Computed effects of replacements in an antibody Fv directed at ClpS

The target is the ATP-dependent Clp protease adapter protein ClpS from Sutterella.

Target sequence: MTVDSSCGTAAEKERGEERSPDRWMVVFLNDDYTPFDWVIDVLIRIFERTPVDAMTVTRSVHQQGRGIAGVYPRVKALRLVAKCMSEARRDGYPFTCIAVPAEGGGLSL

Starting Fv, numbered sequentially along VH and along VL: VH: QVQLVQSGAEVKKPGSSVKVSCKASGYTETRYGMHWVRQAPGQGLEWIGYIIIRYGFSEYNQNFKDKATITADESTNTAYMELSSLRSEDTAFYFCARLRIRFSYWGQGTTVTVSS VL: DIQLTQSPSSLSASVGDRVTMSCKSSQSLFYKDRGSSFLAWYQQKPGKAPKLLIYWASELQSGVPSRFSGSGSGTDFTLTISSLQPEDIATYYCHQAGYRTTFGGGTKLEIK

Predicted structure:
């Protein structure tokens, strides 16, 4: 369970309050063990990325330490993280992803 | 149950190209990478790259980016590796493989011989 | 990229001997959540494809004789054959299957 989520920030109030609690981004965190093909498959199948976007995100995770899998409503973001983490542990990988509230300007991939 | 069957041995002249095939049969997952590995005579195993057959994406060892082109045909569950501008040092066994934490499956190997 | 260095490059021993060979990784392969290291050992006989012997540094693959064992953690790993048999003539490779796969240079095992 991730601990990086936050509620009710000043930035959320400035953007209009009805959007902030509903917009969460899923962040993939780099590790040295999870193979690229697994990460690409998860991004396409679970996070509904196109093959081109999935490869781009995977390279960003490797090169920059993290990458944005997507931005979703809160309930969906949490469900997708849970599914991804469950599959990672089933397959024996230390892979970690987290869901955090999206900040002003919204990130999308 | 899972089998990887490679195309037969090739004898080529310097400067030409060769395309080696690897057909997966049995109950196989196309979302996993199909790897290509080279072994020159008397030498160790050298990773060339992989392709994810389902998505057509490949990644290469930097040393092979200008030498090898890896493609696939999902309808036949077949991966291909083409080697261009062949030189005598490209003489080797070439293997396709599925490489996972708890298991691996390897093709029988394809000998490519480059001689004049 | 993770580099794997094997030693010795070749080794000669008699049937019945205890044989050990080494693999060193340029980076730790230890995964804390599992409590083990992400390293495999392969056997390759002449003219054949490599065969997986050991995964997660010490776990014996199904169908592999119990005289084979793996040990070590982090960066230093050992493959041991407790009593060498004639059919063990092969080259042995360590392997890590992380985001970019790499093999060690191999240890060629011969029988005196």
């Amino acid at each position: 369970m991730t601990v990086d989520s936050s509620c009710g920030t000043a930035a959320e109030k400035e953007r209009g309050e009805e959007r902030s609690p509903d917009r969460w981004m899923v962040v993939f965190l780099n590790d040295d063990y999870t193979p690229f093909d697994w990460v690409i498959d998860v991004l396409i199948r679970i996070f509904e990325r196109t093959p081109v976007d999935a490869m781009t995100v995977t390279r960003s995770v490797h090169q920059q330490g993290r990458g944005i899998a997507g931005v979703y409503p809160r309930v969906k973001a949490l469900r997708l993280v849970a599914k991804c983490m469950s599959e990672a542990r089933r397959d024996g990988y230390p892979f970690t992803c987290i869901a955090v509230p999206a900040e002003g300007g919204g990130l999308s991939l | 149950q899972v089998q990887l069957v490679q195309s037969g041995a090739e004898v080529k002249k310097p400067g030409s190209s060769v395309k080696v095939s690897c057909k997966a049969s049995g109950y196989t997952e196309t979302r996993y990478g199909m790897h290509w590995v080279r072994q020159a005579p008397g030498q160790g195993l050298e990773w060339i790259g992989y392709i994810i057959i389902r998505y057509g994406f490949s990644e290469y060892n930097q040393n092979f980016k200008d030498k090898a082109t890896i493609t696939a045909d999902e309808s036949t569950n077949t991966a291909y590796m083409e080697l261009s501008s062949l030189r005598s040092e490209d003489t080797a066994f070439y293997f396709c493989a599925r490489l996972r934490i708890r298991f691996s499956y390897w093709g029988q190997g394809t000998t490519v011989t480059v001689s004049s | 990229d993770i580099q794997l260095t094997q030693s010795p490059s070749s080794l000669s021993a008699s049937v019945g001997d205890r044989v050990t060979m080494s693999c060193k990784s340029s980076q730790s392969l230890f995964y804390k959540d599992r409590g083990s290291s992400f390293l495999a050992w392969y056997q390759q006989k002449p003219g054949k494809a490599p065969k997986l012997l050991i995964y997660w540094a010490s776990e014996l693959q199904s169908g592999v004789p119990s005289r084979f064992s793996g040990s070590g953690s982090g960066t230093d790993f050992t493959l041991t054959i407790s009593s060498l048999q004639p059919e063990d003539i092969a080259t042995y490779y360590c392997h890590q299957a992380g985001y970019r796969t790499t093999f060690g240079g191999g240890t060629k095992l011969e029988i005196k």

All structures are modelled, and every binding effect is a prediction rather than a measurement.

Introduced into the starting Fv, the first template, VH Tyr55→Lys/VL Tyr99→Gly gives a lower predicted affinity. VH Tyr55 hydrogen-bonds to ClpS Asp41 and rests on Ile44, while VL Tyr99 lies against ClpS Asp32, Phe36 and His62. The mutant cannot be placed reliably, perhaps because two aromatic contacts disappear together.

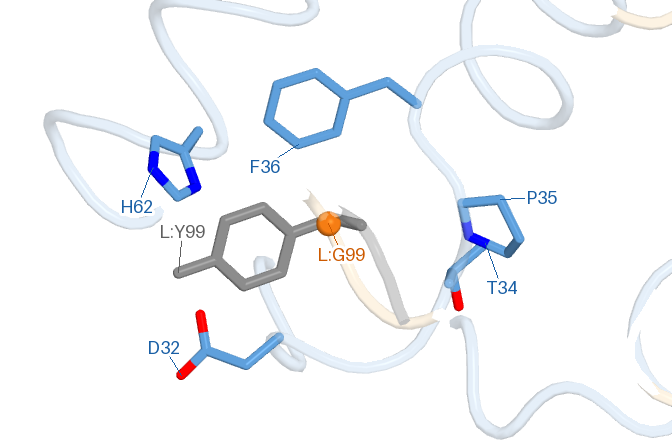
VL Tyr99→Gly near ClpS Asp32, Phe36 and His62, with the old side chain gray, the new one orange and target residues blue. Here and below, any dashes link polar atoms that lie close in one sampled model; some don't hold up in repeat predictions, and the text doesn't count them.

Grafting VL Ser28→Lys/Phe30→Leu/Gly98→Pro onto the template is predicted to loosen its grip. VL Ser28 and Phe30 make backbone hydrogen bonds to ClpS Tyr33, which VL Gly98 grazes. Proline could distort CDR-L3, but the mutant's pose is uncertain and no single replacement can be blamed.

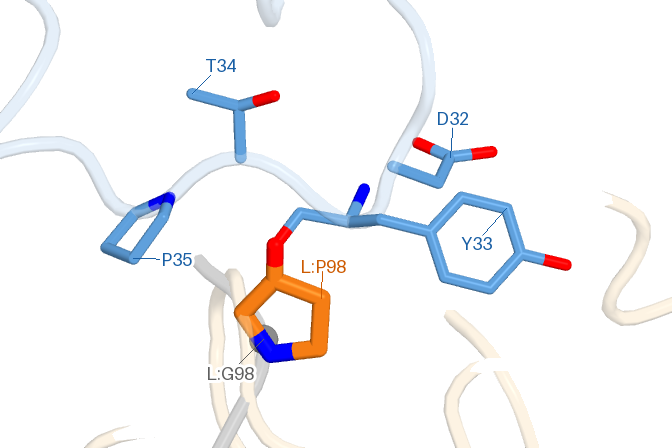
VL Gly98→Pro near ClpS Asp32, Tyr33 and Pro35.

With VH Tyr50→Ile/Arg100→Leu present, the hold on ClpS is expected to weaken. VH Tyr50 only brushes the target, whereas VH Arg100 forms a salt bridge with ClpS Asp37 and a hydrogen bond to Tyr93. Leucine can do neither, which may explain why no dependable complex emerges.

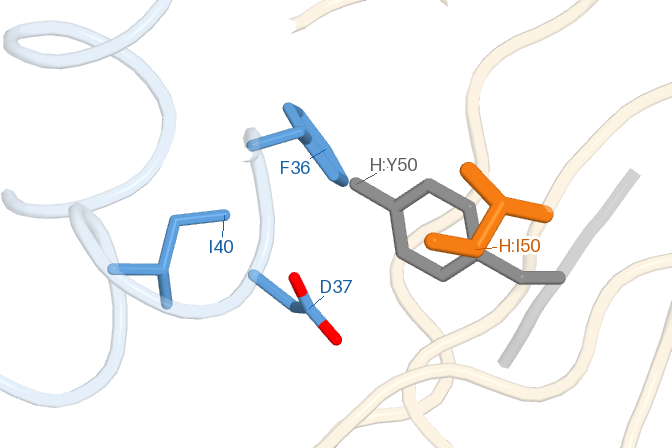
VH Tyr50→Ile near ClpS Phe36, Asp37 and Ile40.

The VH Tyr50→Gly/VL Asp33→Leu mutant, modelled with the target, binds about as well as the template and is not retained. Both original residues make marginal contacts, with ClpS Phe36 and Asp37 for the tyrosine and Arg89 for the aspartate. VH Ile52 and Phe57 now pack against ClpS Phe36, possibly offsetting a lost hydrogen bond from VL Phe30.

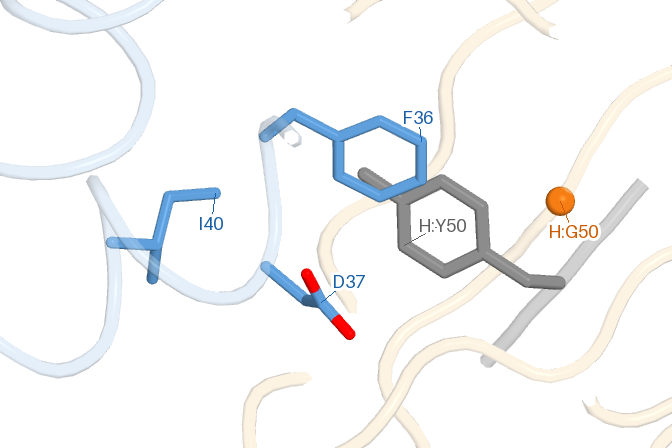
VH Tyr50→Gly near ClpS Phe36, Asp37 and Ile40.

Predicted binding after VL Tyr99→Arg improves greatly, and this mutant becomes the template. The tyrosine packs on ClpS Asp32, Phe36 and His62. Arginine keeps the Phe36 contact, hydrogen-bonds to ClpS Asn30 and the Asp31 backbone, and pairs its own backbone with that of Asp32. A long, positive hydrogen-bond donor appears to suit this acidic loop, enough to outweigh the lost salt bridge between VH Glu59 and ClpS Arg59.

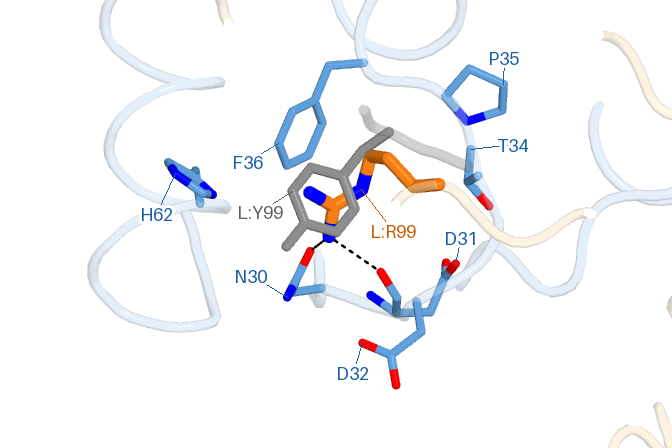
VL Tyr99→Arg near ClpS Asn30, Asp31, Asp32 and Phe36.

For VL Asp33→Glu/Ser36→Ala, the prediction is that binding deteriorates. In this template VL Asp33 forms a salt bridge with ClpS Arg89, whereas the longer glutamate merely skims Pro94. VL position 36 makes no consistent contact with either residue, and VL Trp56 leaves ClpS Gly92. The lost contacts may contribute, although the two replacements are not separated.

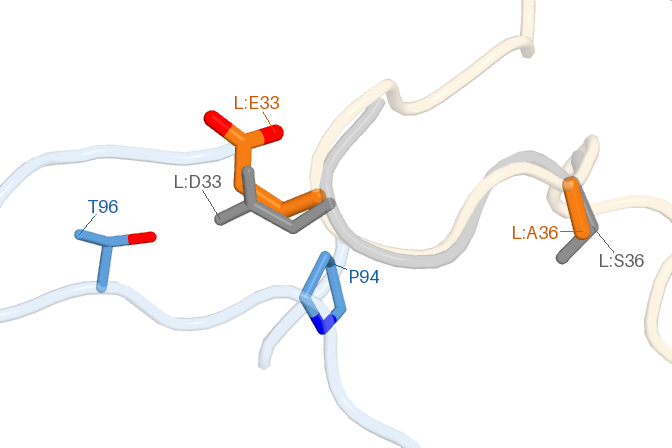
VL Asp33→Glu/Ser36→Ala near ClpS Pro94 and Thr96, with the old binder laid onto the new pose.

Introduced into the template, VH Tyr32→Arg/Gly33→Ala gives a higher predicted affinity, and both replacements are carried forward. The tyrosine simply rests on ClpS Asp37, while arginine adds a salt bridge to it. Alanine preserves the glycine's backbone hydrogen bond to the same aspartate. Charge pairing is a plausible source of the gain, although VH Arg31 loses its salt bridge with ClpS Asp41.

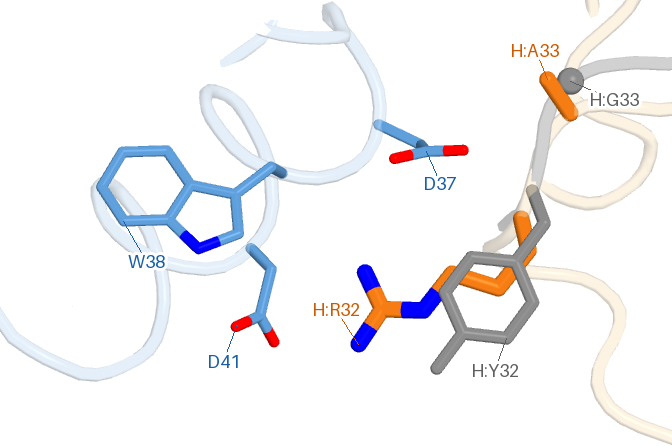
VH Tyr32→Arg/Gly33→Ala near ClpS Asp37, Trp38 and Asp41.

Grafting VL Ala97→Asp onto the template loosens its computed grip. Both residues make only glancing contact with ClpS Tyr33, and VH Phe57 and Arg100 gain interactions. The contacts do not explain the decline.

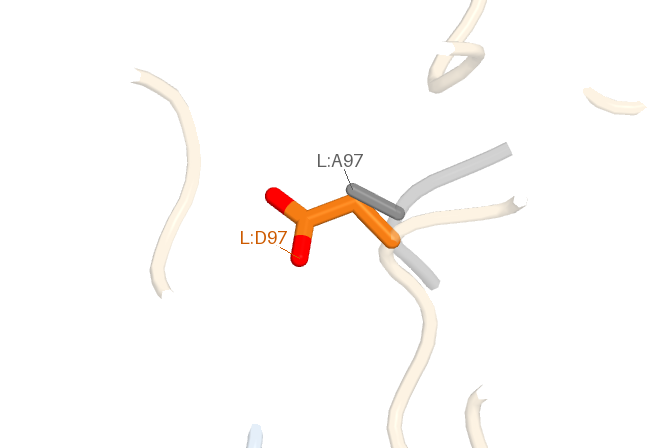
VL Ala97→Asp, with no target residue close enough to be drawn.

Provided VH Arg31→Lys/VL Phe38→Tyr is present, the hold on ClpS is expected to stay about the same, so the template stands. The lysine, like the arginine, lies at the fringe of ClpS Asp37. VL Tyr38 keeps the ring contact with ClpS Tyr33 and adds a hydrogen bond to the Gly92 backbone, without evident net benefit.

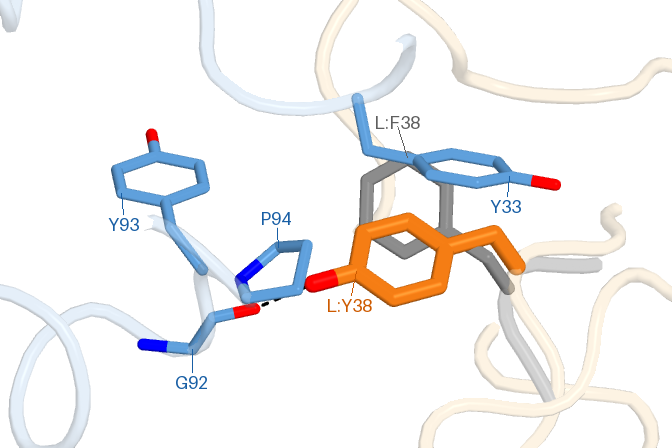
VL Phe38→Tyr near ClpS Tyr33, Gly92, Tyr93 and Pro94.

The VH Arg31→Ser/VL Leu29→Tyr mutant is modelled as a weaker binder. Each new residue keeps its predecessor's contact, with ClpS Asp37 and Tyr33 respectively. The backbone hydrogen bond of VL Arg99 shifts from ClpS Asp32 to Tyr33. That shift, or the loss of positive charge near an acidic helix, may be responsible.

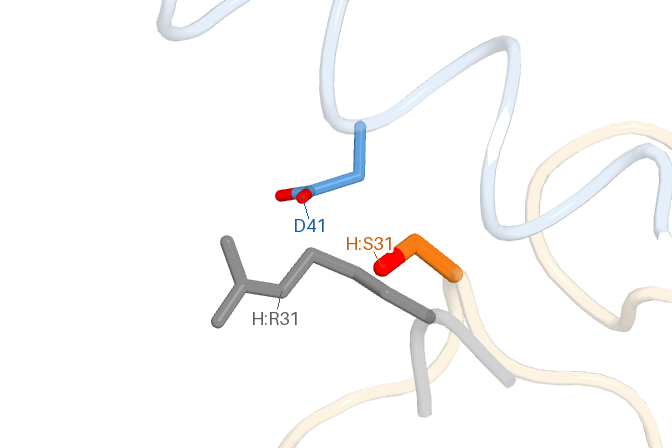
VH Arg31→Ser near ClpS Asp41.

Predicted binding after VH Tyr50→Val/Phe57→Asp/VL Asp33→Ser deteriorates sharply, and the complex becomes ill defined. VH Phe57 packs against ClpS Phe36, Thr58 and Arg59, and VL Asp33 pairs with ClpS Arg89. Because VH position 50 and VL position 33 tolerate other replacements, exchanging the phenylalanine ring for a small charged group is the likeliest cause.

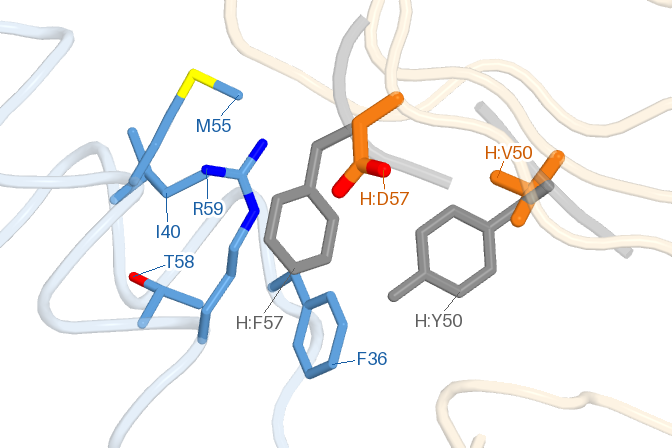
VH Phe57→Asp/Tyr50→Val near ClpS Phe36, Ile40, Met55, Thr58 and Arg59.

For VL Tyr31→Asp/Phe38→Leu/Arg99→Ser, the computed result is a large loss of binding. VL Tyr31 covers ClpS Tyr33, Tyr93 and Pro94, and VL Phe38 also lies on Tyr33. The mutant has no reliable pose, probably because it lacks both rings as well as the arginine that reaches the acidic loop.

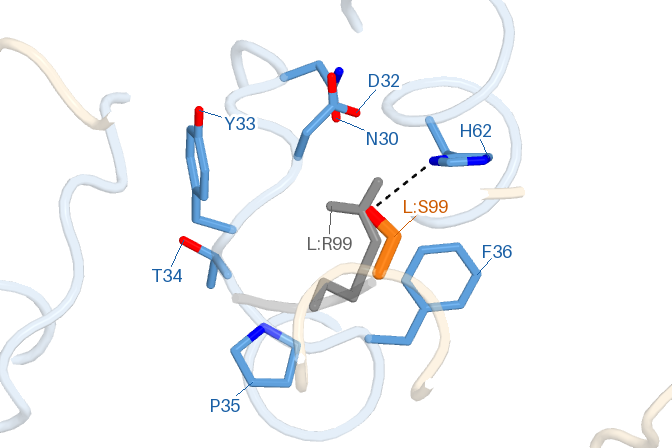
VL Arg99→Ser near ClpS Asn30, Asp32 and Phe36.

Introduced together, VH Tyr55→Arg/VL Tyr31→Met/Arg99→Tyr give a much lower predicted affinity. VH Tyr55 now occupies a hydrophobic patch of ClpS Ile40, Ile44, Pro51 and Met55, which probably suits a charged residue poorly. The mutant also gives up the VL Tyr31 ring and reverses the favorable replacement at VL position 99. Its placement remains unresolved.

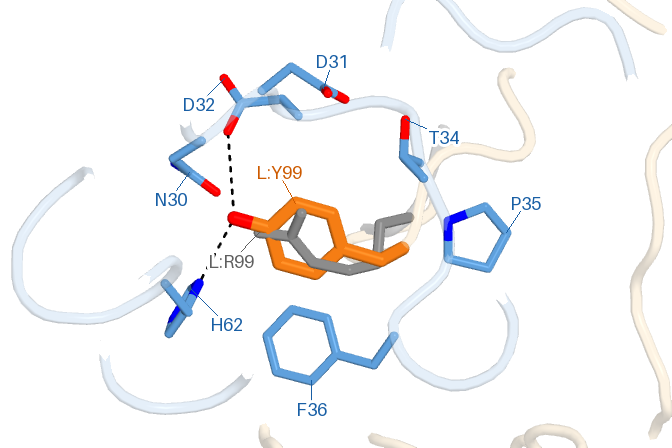
VL Arg99→Tyr near ClpS Asn30, Asp31, Asp32 and Phe36.

Grafting VH Tyr50→Ile/VL Leu29→Ala/Phe38→Trp onto the template is predicted to weaken its grip. VH position 50 stays peripheral, and alanine largely gives up the leucine's packing on ClpS Tyr33. The tryptophan spreads from Tyr33 across ClpS Gly92, Tyr93 and Pro94 and hydrogen-bonds to the Gly92 backbone. This broader contact does not rescue the combination.

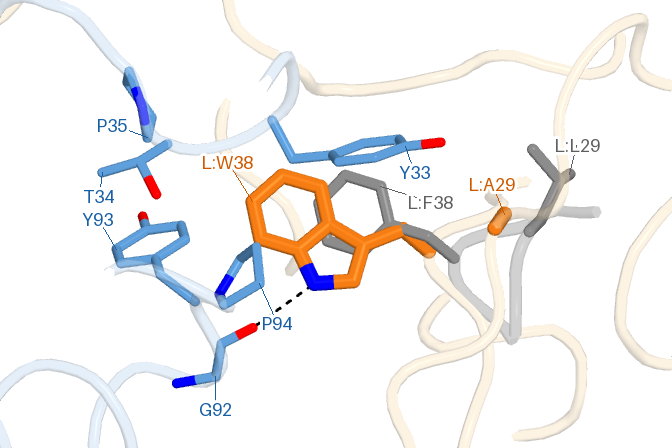
VL Phe38→Trp/Leu29→Ala near ClpS Tyr33, Gly92, Tyr93 and Pro94.

With VH Leu99→Arg/Ile101→His/VL Asp33→Glu present, the hold on ClpS is expected to tighten, and this mutant becomes the template. VH Ile101 has no steady contact in the preceding template, whereas histidine packs on ClpS Gly92 and Tyr93 and hydrogen-bonds to the Asp91 backbone. VH position 99 remains off the target. VL Glu33 trades the salt bridge with ClpS Arg89 for packing on Arg89 and Pro94, and VH Arg100 loses its bridge to ClpS Asp37. The polar histidine ring may drive the gain, but it is not tested alone.

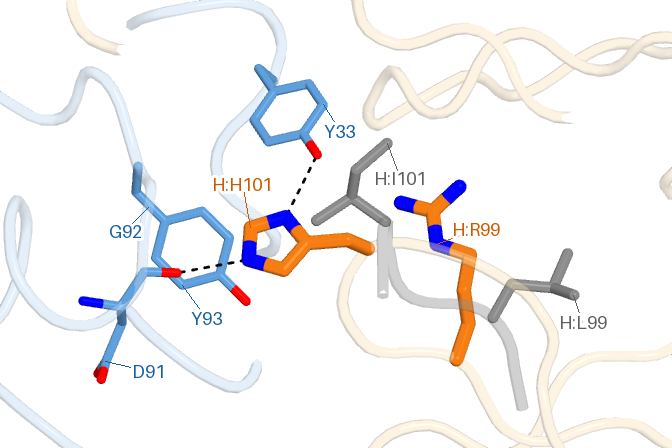
VH Ile101→His/Leu99→Arg near ClpS Tyr33, Asp91, Gly92 and Tyr93.

The VH Arg102→Gly/VL Phe38→Tyr mutant is modelled as a stronger binder and is retained. VH position 102 makes no lasting contact, and VL Tyr38 packs on ClpS Tyr33 as phenylalanine does. VL Tyr31 moves from ClpS Tyr33 to Asp31 and the Asp32 backbone, while VL Arg34 gains a hydrogen bond to the ClpS Gly92 backbone. The benefit therefore seems indirect and cannot be assigned to either replacement.

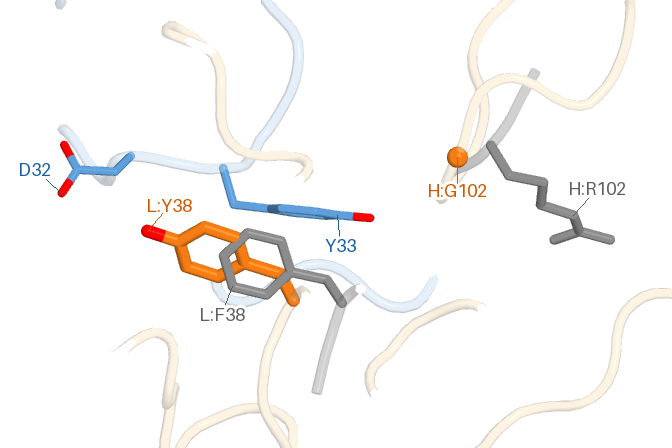
VL Phe38→Tyr/VH Arg102→Gly near ClpS Asp32 and Tyr33.

This mutant is the best overall, with a confidently modelled interface and far stronger predicted binding than the starting Fv. It carries VH Tyr32→Arg/Gly33→Ala/Leu99→Arg/Ile101→His/Arg102→Gly and VL Asp33→Glu/Phe38→Tyr/Tyr99→Arg.

Final sequence: VH: QVQLVQSGAEVKKPGSSVKVSCKASGYTETRRAMHWVRQAPGQGLEWIGYIIIRYGFSEYNQNFKDKATITADESTNTAYMELSSLRSEDTAFYFCARRRHGFSYWGQGTTVTVSS VL: DIQLTQSPSSLSASVGDRVTMSCKSSQSLFYKERGSSYLAWYQQKPGKAPKLLIYWASELQSGVPSRFSGSGSGTDFTLTISSLQPEDIATYYCHQAGRRTTFGGGTKLEIK

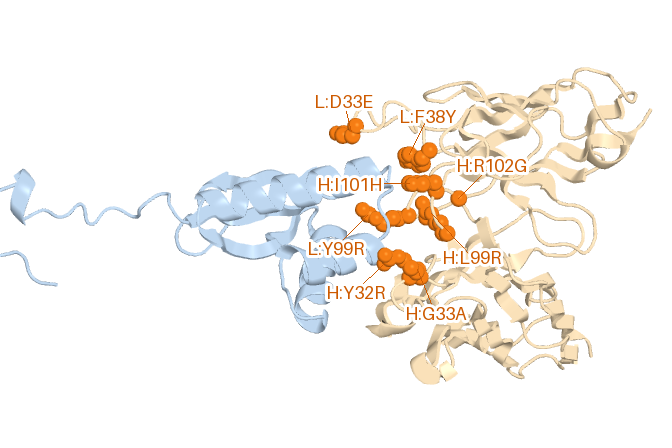
The final complex, with ClpS pale blue, the Fv pale orange and side chains that differ from the start as orange spheres.

The predictions most clearly favor arginine at VL position 99, where it hydrogen-bonds along the ClpS loop from Asn30 to Thr34 and finally pairs with Asp31. Less directly, they favor aromatic VH Tyr55 and Phe57 on the nonpolar helical surface around ClpS Phe36, Ile40, Ile44 and Met55. They also favor basic residues at VH positions 31 and 32, near ClpS Asp37 and Asp41, with a backbone hydrogen bond from VH position 33. Around ClpS Tyr33 and the loop from Asp91 to Pro94, the preference is for rings that can both pack and hydrogen-bond, as VH His101 and VL Tyr31 and Trp56 do, supported by VL Tyr38.

The predictions disfavor aspartate at VL position 97 and combinations that put charge at VH position 55 or 57 or remove VL Arg99 and Tyr31. Added contacts alone do not ensure better predicted binding.